Interviewer: The target is a bacterial DUF433 domain-containing protein: MKFDRITFDPLVMGGKPCIRGMRITVGMIVGLIASGVNKEEILKLYPYLEPEDIDQALAYAAWRAEEIEISEVESKKVA

The starting binder is an antibody Fv: VH: DVQLQESGPSLVKPSQTLSLTCSVTGDTMGFQDWSWIRKFPGNRLEYMGYVLDEESTFYNPSLKSRISITRDTSKNQYYLDLNSVTTEDTATYYCANMNNFYWGQGTLVTVSA VL: DIVLTQSPATLSVTPGNSVSLSCRASQSVKKYLHWYQQKSHESPRLLIKYTSTLESGIPSRFSGSGSGTDFTLSINSVETEDFGMYFCQQFLQDPLTFGGGTKLEIK

Backbone model:
Amino acid sequence: MKFDRITFDPLVMGGKPCIRGMRITVGMIVGLIASGVNKEEILKLYPYLEPEDIDQALAYAAWRAEEIEISEVESKKVA
Amino acid sequence: DVQLQESGPSLVKPSQTLSLTCSVTGDTMGFQDWSWIRKFPGNRLEYMGYVLDEESTFYNPSLKSRISITRDTSKNQYYLDLNSVTTEDTATYYCANMNNFYWGQGTLVTVSA
Amino acid sequence: DIVLTQSPATLSVTPGNSVSLSCRASQSVKKYLHWYQQKSHESPRLLIKYTSTLESGIPSRFSGSGSGTDFTLSINSVETEDFGMYFCQQFLQDPLTFGGGTKLEIK
């Protein structure tokens, strides 16, 4: 929904969450930020990225980090 | 300045495993596209695969179960293993970071009896 | 796999003249195409990334254009150091693929 720039394609980076079908994963963006590379520097490294792409990548990572174990337990019960 | 350097044997016998090391200097290996690429006689380039971190890899289906790419972040190195080689695996092997486009100098590996 | 077809296979040129090298993809790669130069006994050197973005340190006589399936590398006023192999590479889909190359040689 609010992650309309996050894509999943088995033919691109093995299906990892990528930016708009490009070979740029959410993990790559998060890793650069964690290493001290700021948003403006990332946009220079990836000339077809837009500022909102980085915002969505970070928001997606934050959303996934807040995912609770209860969902996984319910899935195992159903399976 | 980031630099990549391939190392390993220049001659491998058929049916053996080709094992190469890429040493990375000038920066710590991050979560990036750490690739192996080879150039055959006749100038055809083949993308072999990548490793992103110790758990995330991609291998070209043309190499299937023959290829393994691993990394050791503590040594700042990543590795190529290609099993069951034949003379058709004779090529110059490059390690490359496909996010910042740094390439090693390449190492020629000849497969012959 | 996405096949990249480069033409011509060999291009002979007198220094000072301008040339264009072609790369055609078997399906759209949008703008996710790179151009490399490789001289004998050297590793590939990135010239143009994402179809048209000149890599830092590459002379402005190099330029790239195109989209989708048809791409062109142009060299205005070829210099003697420009002779060698040129490869295109698509970055849209796994596995990444390269064109067969164009050899640029002195006429």

Where do they meet?

Designer: Numbering each chain sequentially, the heavy chain meets target Met13, Lys16, Tyr46 and the helix carrying Met28. The light chain covers target Leu11, Met22 and Tyr48, and both reach target Arg23. All structures and binding outcomes here are computed predictions, not measurements.

Interviewer: Each trial builds on the best design so far, the reference. Would light T53Y with light D94I hurt binding?

Designer: No, likely no real effect, so the reference stays. Light Asp94 bonds to the backbone of target Leu11 and Met13 and pairs with Arg23; isoleucine gives that up. Light Tyr53 rests more fully against target Pro47, and the pose shifts, so gains may offset losses.

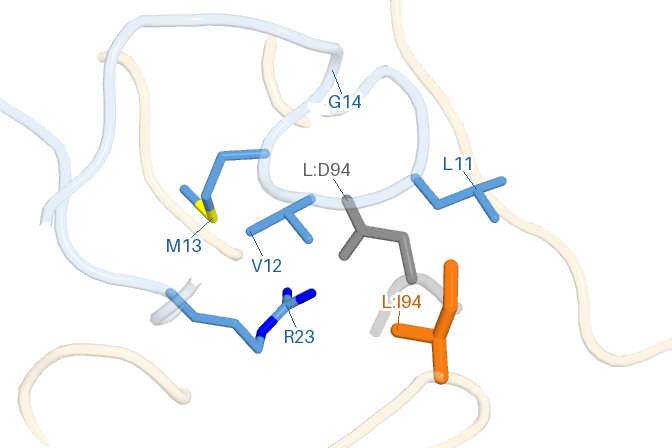
Light D94I, old side chain gray and new orange, with target Leu11, Met13 and Arg23 in blue. Each close-up shows one of several predicted models, with close polar atoms joined by dashes; only those that persist from model to model count as bonds in the text.

Interviewer: What's the verdict on heavy L52D?

Designer: Favourable: predicted binding improves, making this the reference. Leucine lies against target Met13 and Lys16, whereas aspartate forms a salt bridge with that lysine. Matching its charge apparently outweighs the polar contacts lost elsewhere.

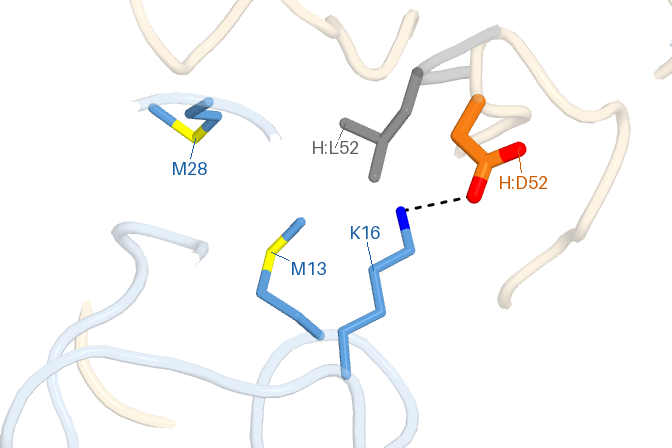
Heavy L52D with target Met13, Lys16 and Met28.

Interviewer: True or false: light Y32R strengthens binding.

Designer: False; modelled binding gets weaker, so tyrosine stays. Its ring sits against target Met22 and Tyr48. Arginine keeps Met22 and hydrogen-bonds to the target backbone at Arg20 and Gly21, but leaves Tyr48. This patch seems to prefer a ring to a flexible, charged chain.

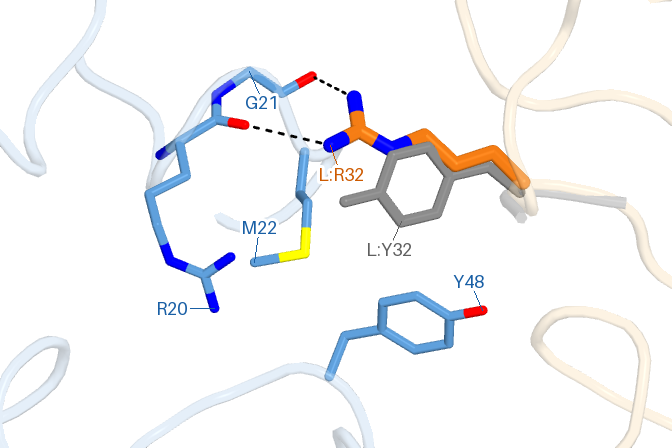
Light Y32R with target Arg20, Gly21, Met22 and Tyr48.

Interviewer: Rate heavy S56D with heavy N99L as positive, negative or null for affinity.

Designer: Positive, the prediction says, and both join the reference. Heavy Ser56 has no stable contact, but aspartate pairs with target Lys16, as heavy Glu54 now does too. Heavy Leu99 keeps asparagine's contact with target Met28 and adds Tyr46, which gains a hydrogen bond from heavy Asn100. The added charge, the nonpolar packing or both could be responsible.

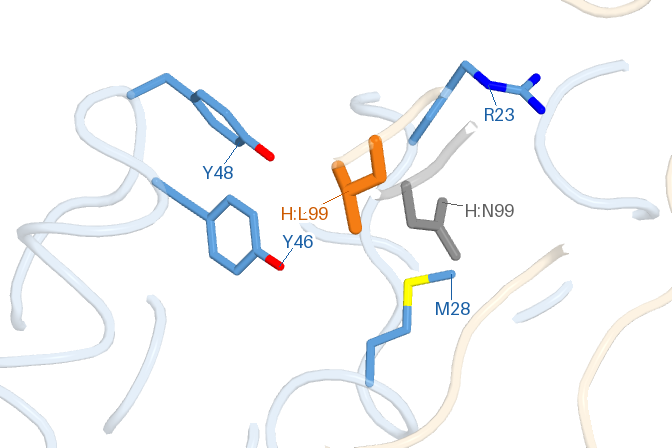
Heavy N99L with target Arg23, Met28, Tyr46 and Tyr48.

Interviewer: Is binding worse or better with heavy G30R, heavy L99D and light L96D?

Designer: Far worse, as modelled, and none is kept. In the reference, heavy Gly30 skims the target helix, heavy Leu99 meets target Met28 and Tyr46, and light Leu96 lies along target Arg23. No reliable pose emerges, so the new contacts are unknown. Burying charges where leucines sit is a plausible cost.

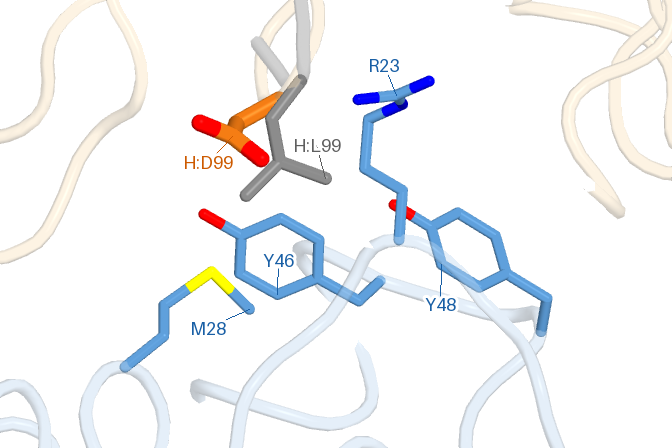
Heavy L99D with target Arg23, Met28, Tyr46 and Tyr48.

Interviewer: Would heavy D52E with heavy D56E hurt how the binder sticks?

Designer: Yes, it's predicted to hurt badly, so the aspartates remain. Both glutamates still pair with target Lys16, but heavy Glu54 loses its bridge. Longer side chains may crowd the cluster, though the contacts hardly explain so large a drop.

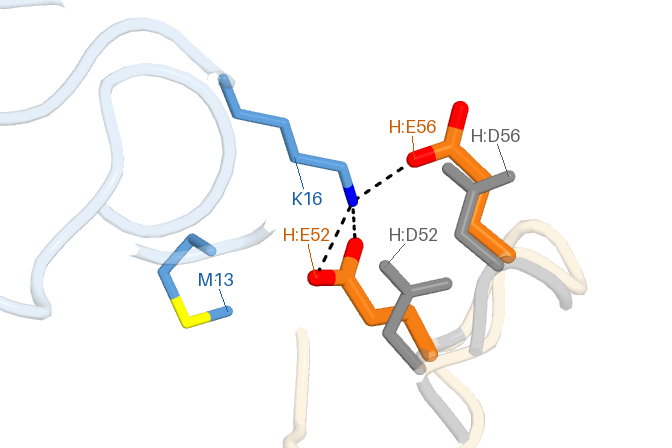
Heavy D52E and D56E with target Met13 and Lys16.

Interviewer: What's the verdict on heavy G30N with light Y50A?

Designer: Unfavourable, with much weaker predicted binding; both are dropped. Heavy Asn30, like glycine, only grazes the target helix. Light Ala50 still touches target Tyr48, but offers far less surface than a ring. Heavy Phe31 also loses target Met28, and either replacement could be to blame.

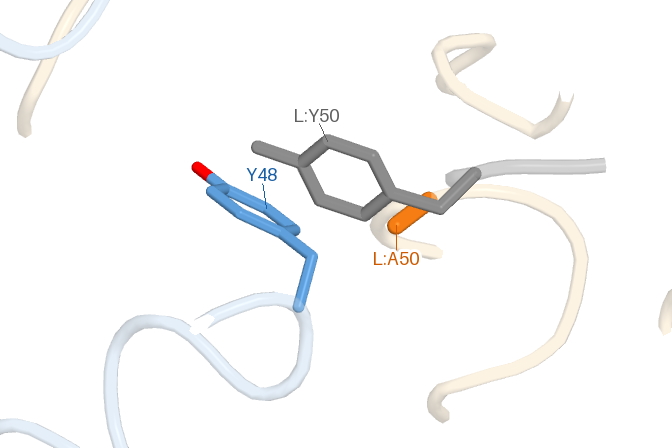
Light Y50A with target Tyr48.

Interviewer: True or false: heavy M29L, light F91Q and light L92V together strengthen binding.

Designer: False; it is expected to weaken, and the reference stands. Heavy Leu29 loses methionine's contact with target Val37. Light Gln91 still lies against target Arg23, but without a ring to cover it, while light position 92 remains marginal. Poorer packing is a likely cause.

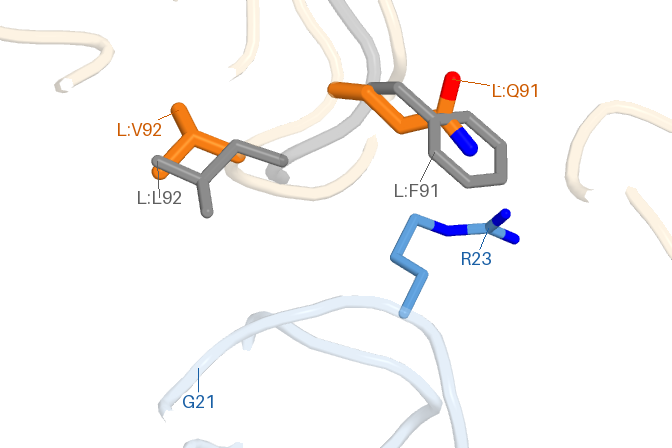
Light L92V and F91Q with target Gly21 and Arg23.

Interviewer: How do you rate heavy E54T, heavy N100S and light L92I for affinity?

Designer: Strongly negative in the prediction, so none carries forward. Heavy Thr54 cannot keep the salt bridge to target Lys16, and the shorter heavy Ser100 loses the hydrogen bond to target Tyr46. Light Ile92 stays peripheral. The lost polar bonds are suspects, but their effects aren't separated.

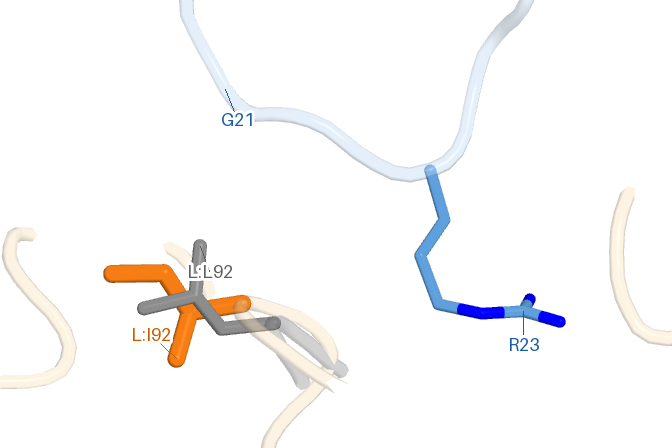
Light L92I with target Gly21 and Arg23.

Interviewer: Is binding worse or better with heavy Y50V?

Designer: Worse, as computed, so tyrosine is retained. Its ring reaches target Met13, while valine is apparently too short. Heavy Asp33 also loses that methionine, and heavy Phe31 loses contacts on the target helix, suggesting the ring helps seat nearby residues.

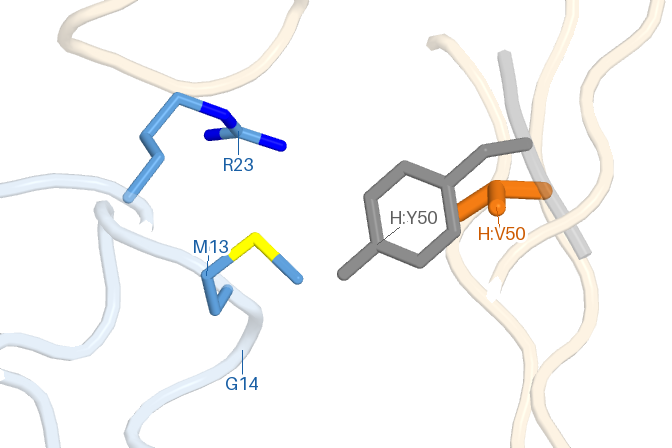
Heavy Y50V with target Met13, Gly14 and Arg23.

Interviewer: Would heavy F31Y, light Y32I and light D94M hurt binding?

Designer: Yes, they're predicted to hurt greatly, and are discarded. In the reference, heavy Phe31 covers target Gly27, Met28 and Gly31, light Tyr32 meets target Met22, and light Asp94 bonds to the target backbone and Arg23. Disturbing all these may be too much, but the new pose is too uncertain to tell.

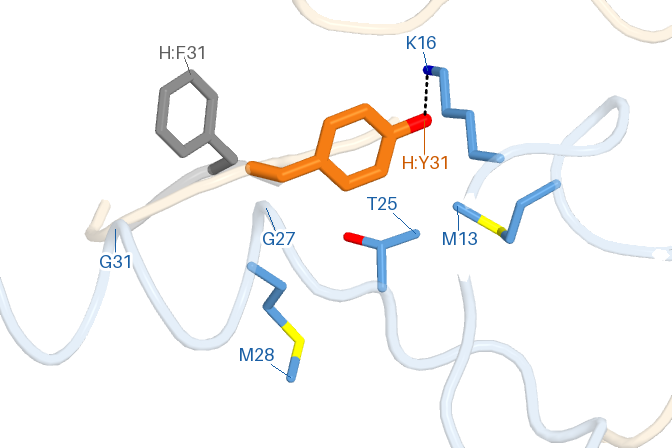
Heavy F31Y with target Met13, Gly27, Met28 and Gly31.

Interviewer: Your verdict on heavy M29I with light F91T?

Designer: Unfavourable, with far weaker modelled binding; the reference holds. Heavy Ile29 loses target Val37, light Thr91 scarcely reaches target Arg23, and heavy Asn100 loses its bond to target Tyr46. These shorter, branched residues may fill the space poorly.

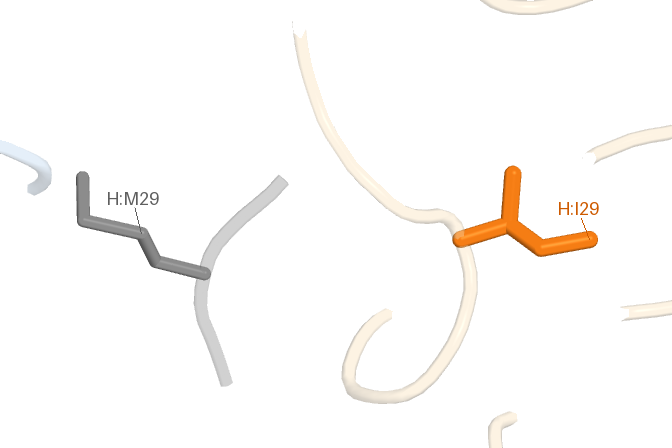
Heavy M29I, with the old binder laid onto the new pose and no target residue close enough to draw.

Interviewer: True or false: heavy Q32E, heavy D53A and light Y32F strengthen binding.

Designer: True, predicted binding improves, and this becomes the reference. Heavy Glu32 only brushes the target, much like glutamine, and heavy position 53 has no lasting contact either way. Light Phe32 sits on target Met22 as tyrosine does. The contacts don't explain the gain, and no single replacement can take credit.

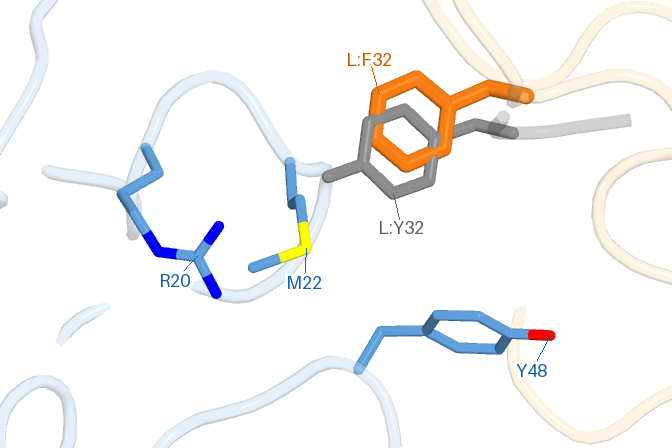
Light Y32F with target Arg20, Met22 and Tyr48.

Interviewer: Rate heavy E54D as positive, negative or null.

Designer: Null for predicted affinity, so glutamate stays. Either acid forms the salt bridge with target Lys16, suggesting this position tolerates both lengths.

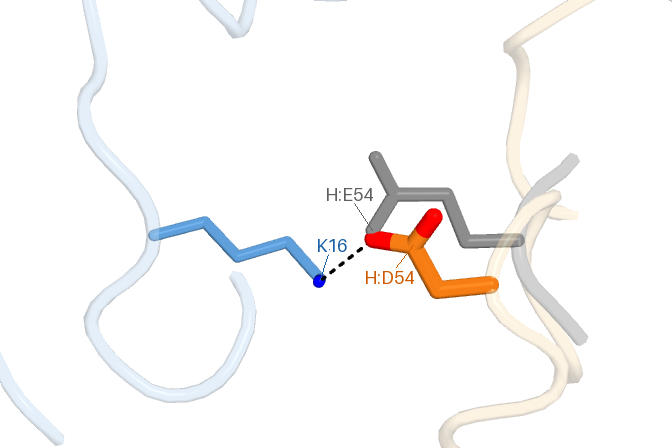
Heavy E54D with target Lys16.

Interviewer: Is binding worse or better with heavy T28S and heavy M98D?

Designer: Much worse in the prediction, and neither is kept. Neither position touches the target consistently, before or after, so contacts give no explanation. Perhaps a charge at heavy position 98 unsettles the loop carrying Leu99 and Asn100.

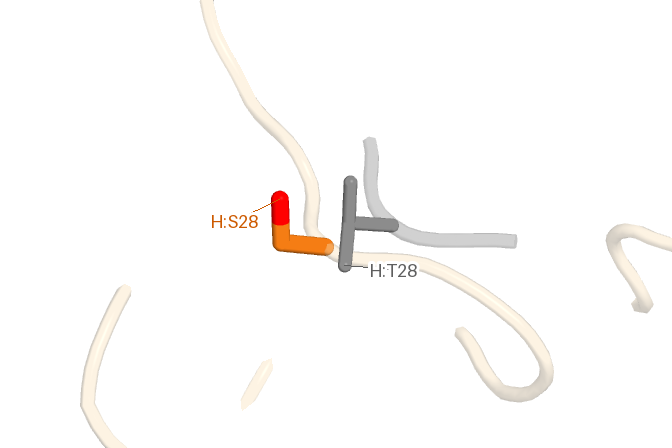
Heavy T28S, with no target residue near enough to draw.

Interviewer: Which design comes out best?

Designer: The one carrying heavy Q32E, L52D, D53A, S56D and N99L, plus light Y32F. It is predicted to bind far better than the start, with a confidently modelled interface. Its sequence is: VH: DVQLQESGPSLVKPSQTLSLTCSVTGDTMGFEDWSWIRKFPGNRLEYMGYVDAEEDTFYNPSLKSRISITRDTSKNQYYLDLNSVTTEDTATYYCANMLNFYWGQGTLVTVSA VL: DIVLTQSPATLSVTPGNSVSLSCRASQSVKKFLHWYQQKSHESPRLLIKYTSTLESGIPSRFSGSGSGTDFTLSINSVETEDFGMYFCQQFLQDPLTFGGGTKLEIK

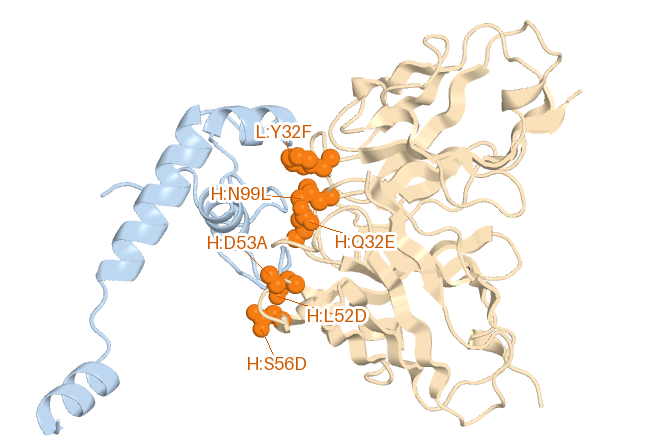
The whole final complex, target pale blue and binder pale orange, with side chains that differ from the start as orange spheres.

Interviewer: What does this target want from a binder?

Designer: The predictions favour acids around target Lys16: aspartates at heavy 52 and 56, and either acid at heavy 54. They favour aromatic rings at heavy 50 against target Met13 and at light 32 against target Met22.

Evidence from combined replacements also supports nonpolar heavy Leu99 and hydrogen-bonding heavy Asn100 at target Tyr46, heavy Phe31 on the target helix, light Tyr50 at target Tyr48, and light Phe91 and Leu96 along target Arg23. Light Asp94 bonds to that arginine and the target backbone, though it is dispensable in one paired trial.

The predictions argue against lengthening both heavy-chain aspartates at 52 and 56, shrinking the contacting rings, or putting arginine at light 32. More tentatively, they disfavour replacing heavy Met29 or placing acids at heavy 98 and 99.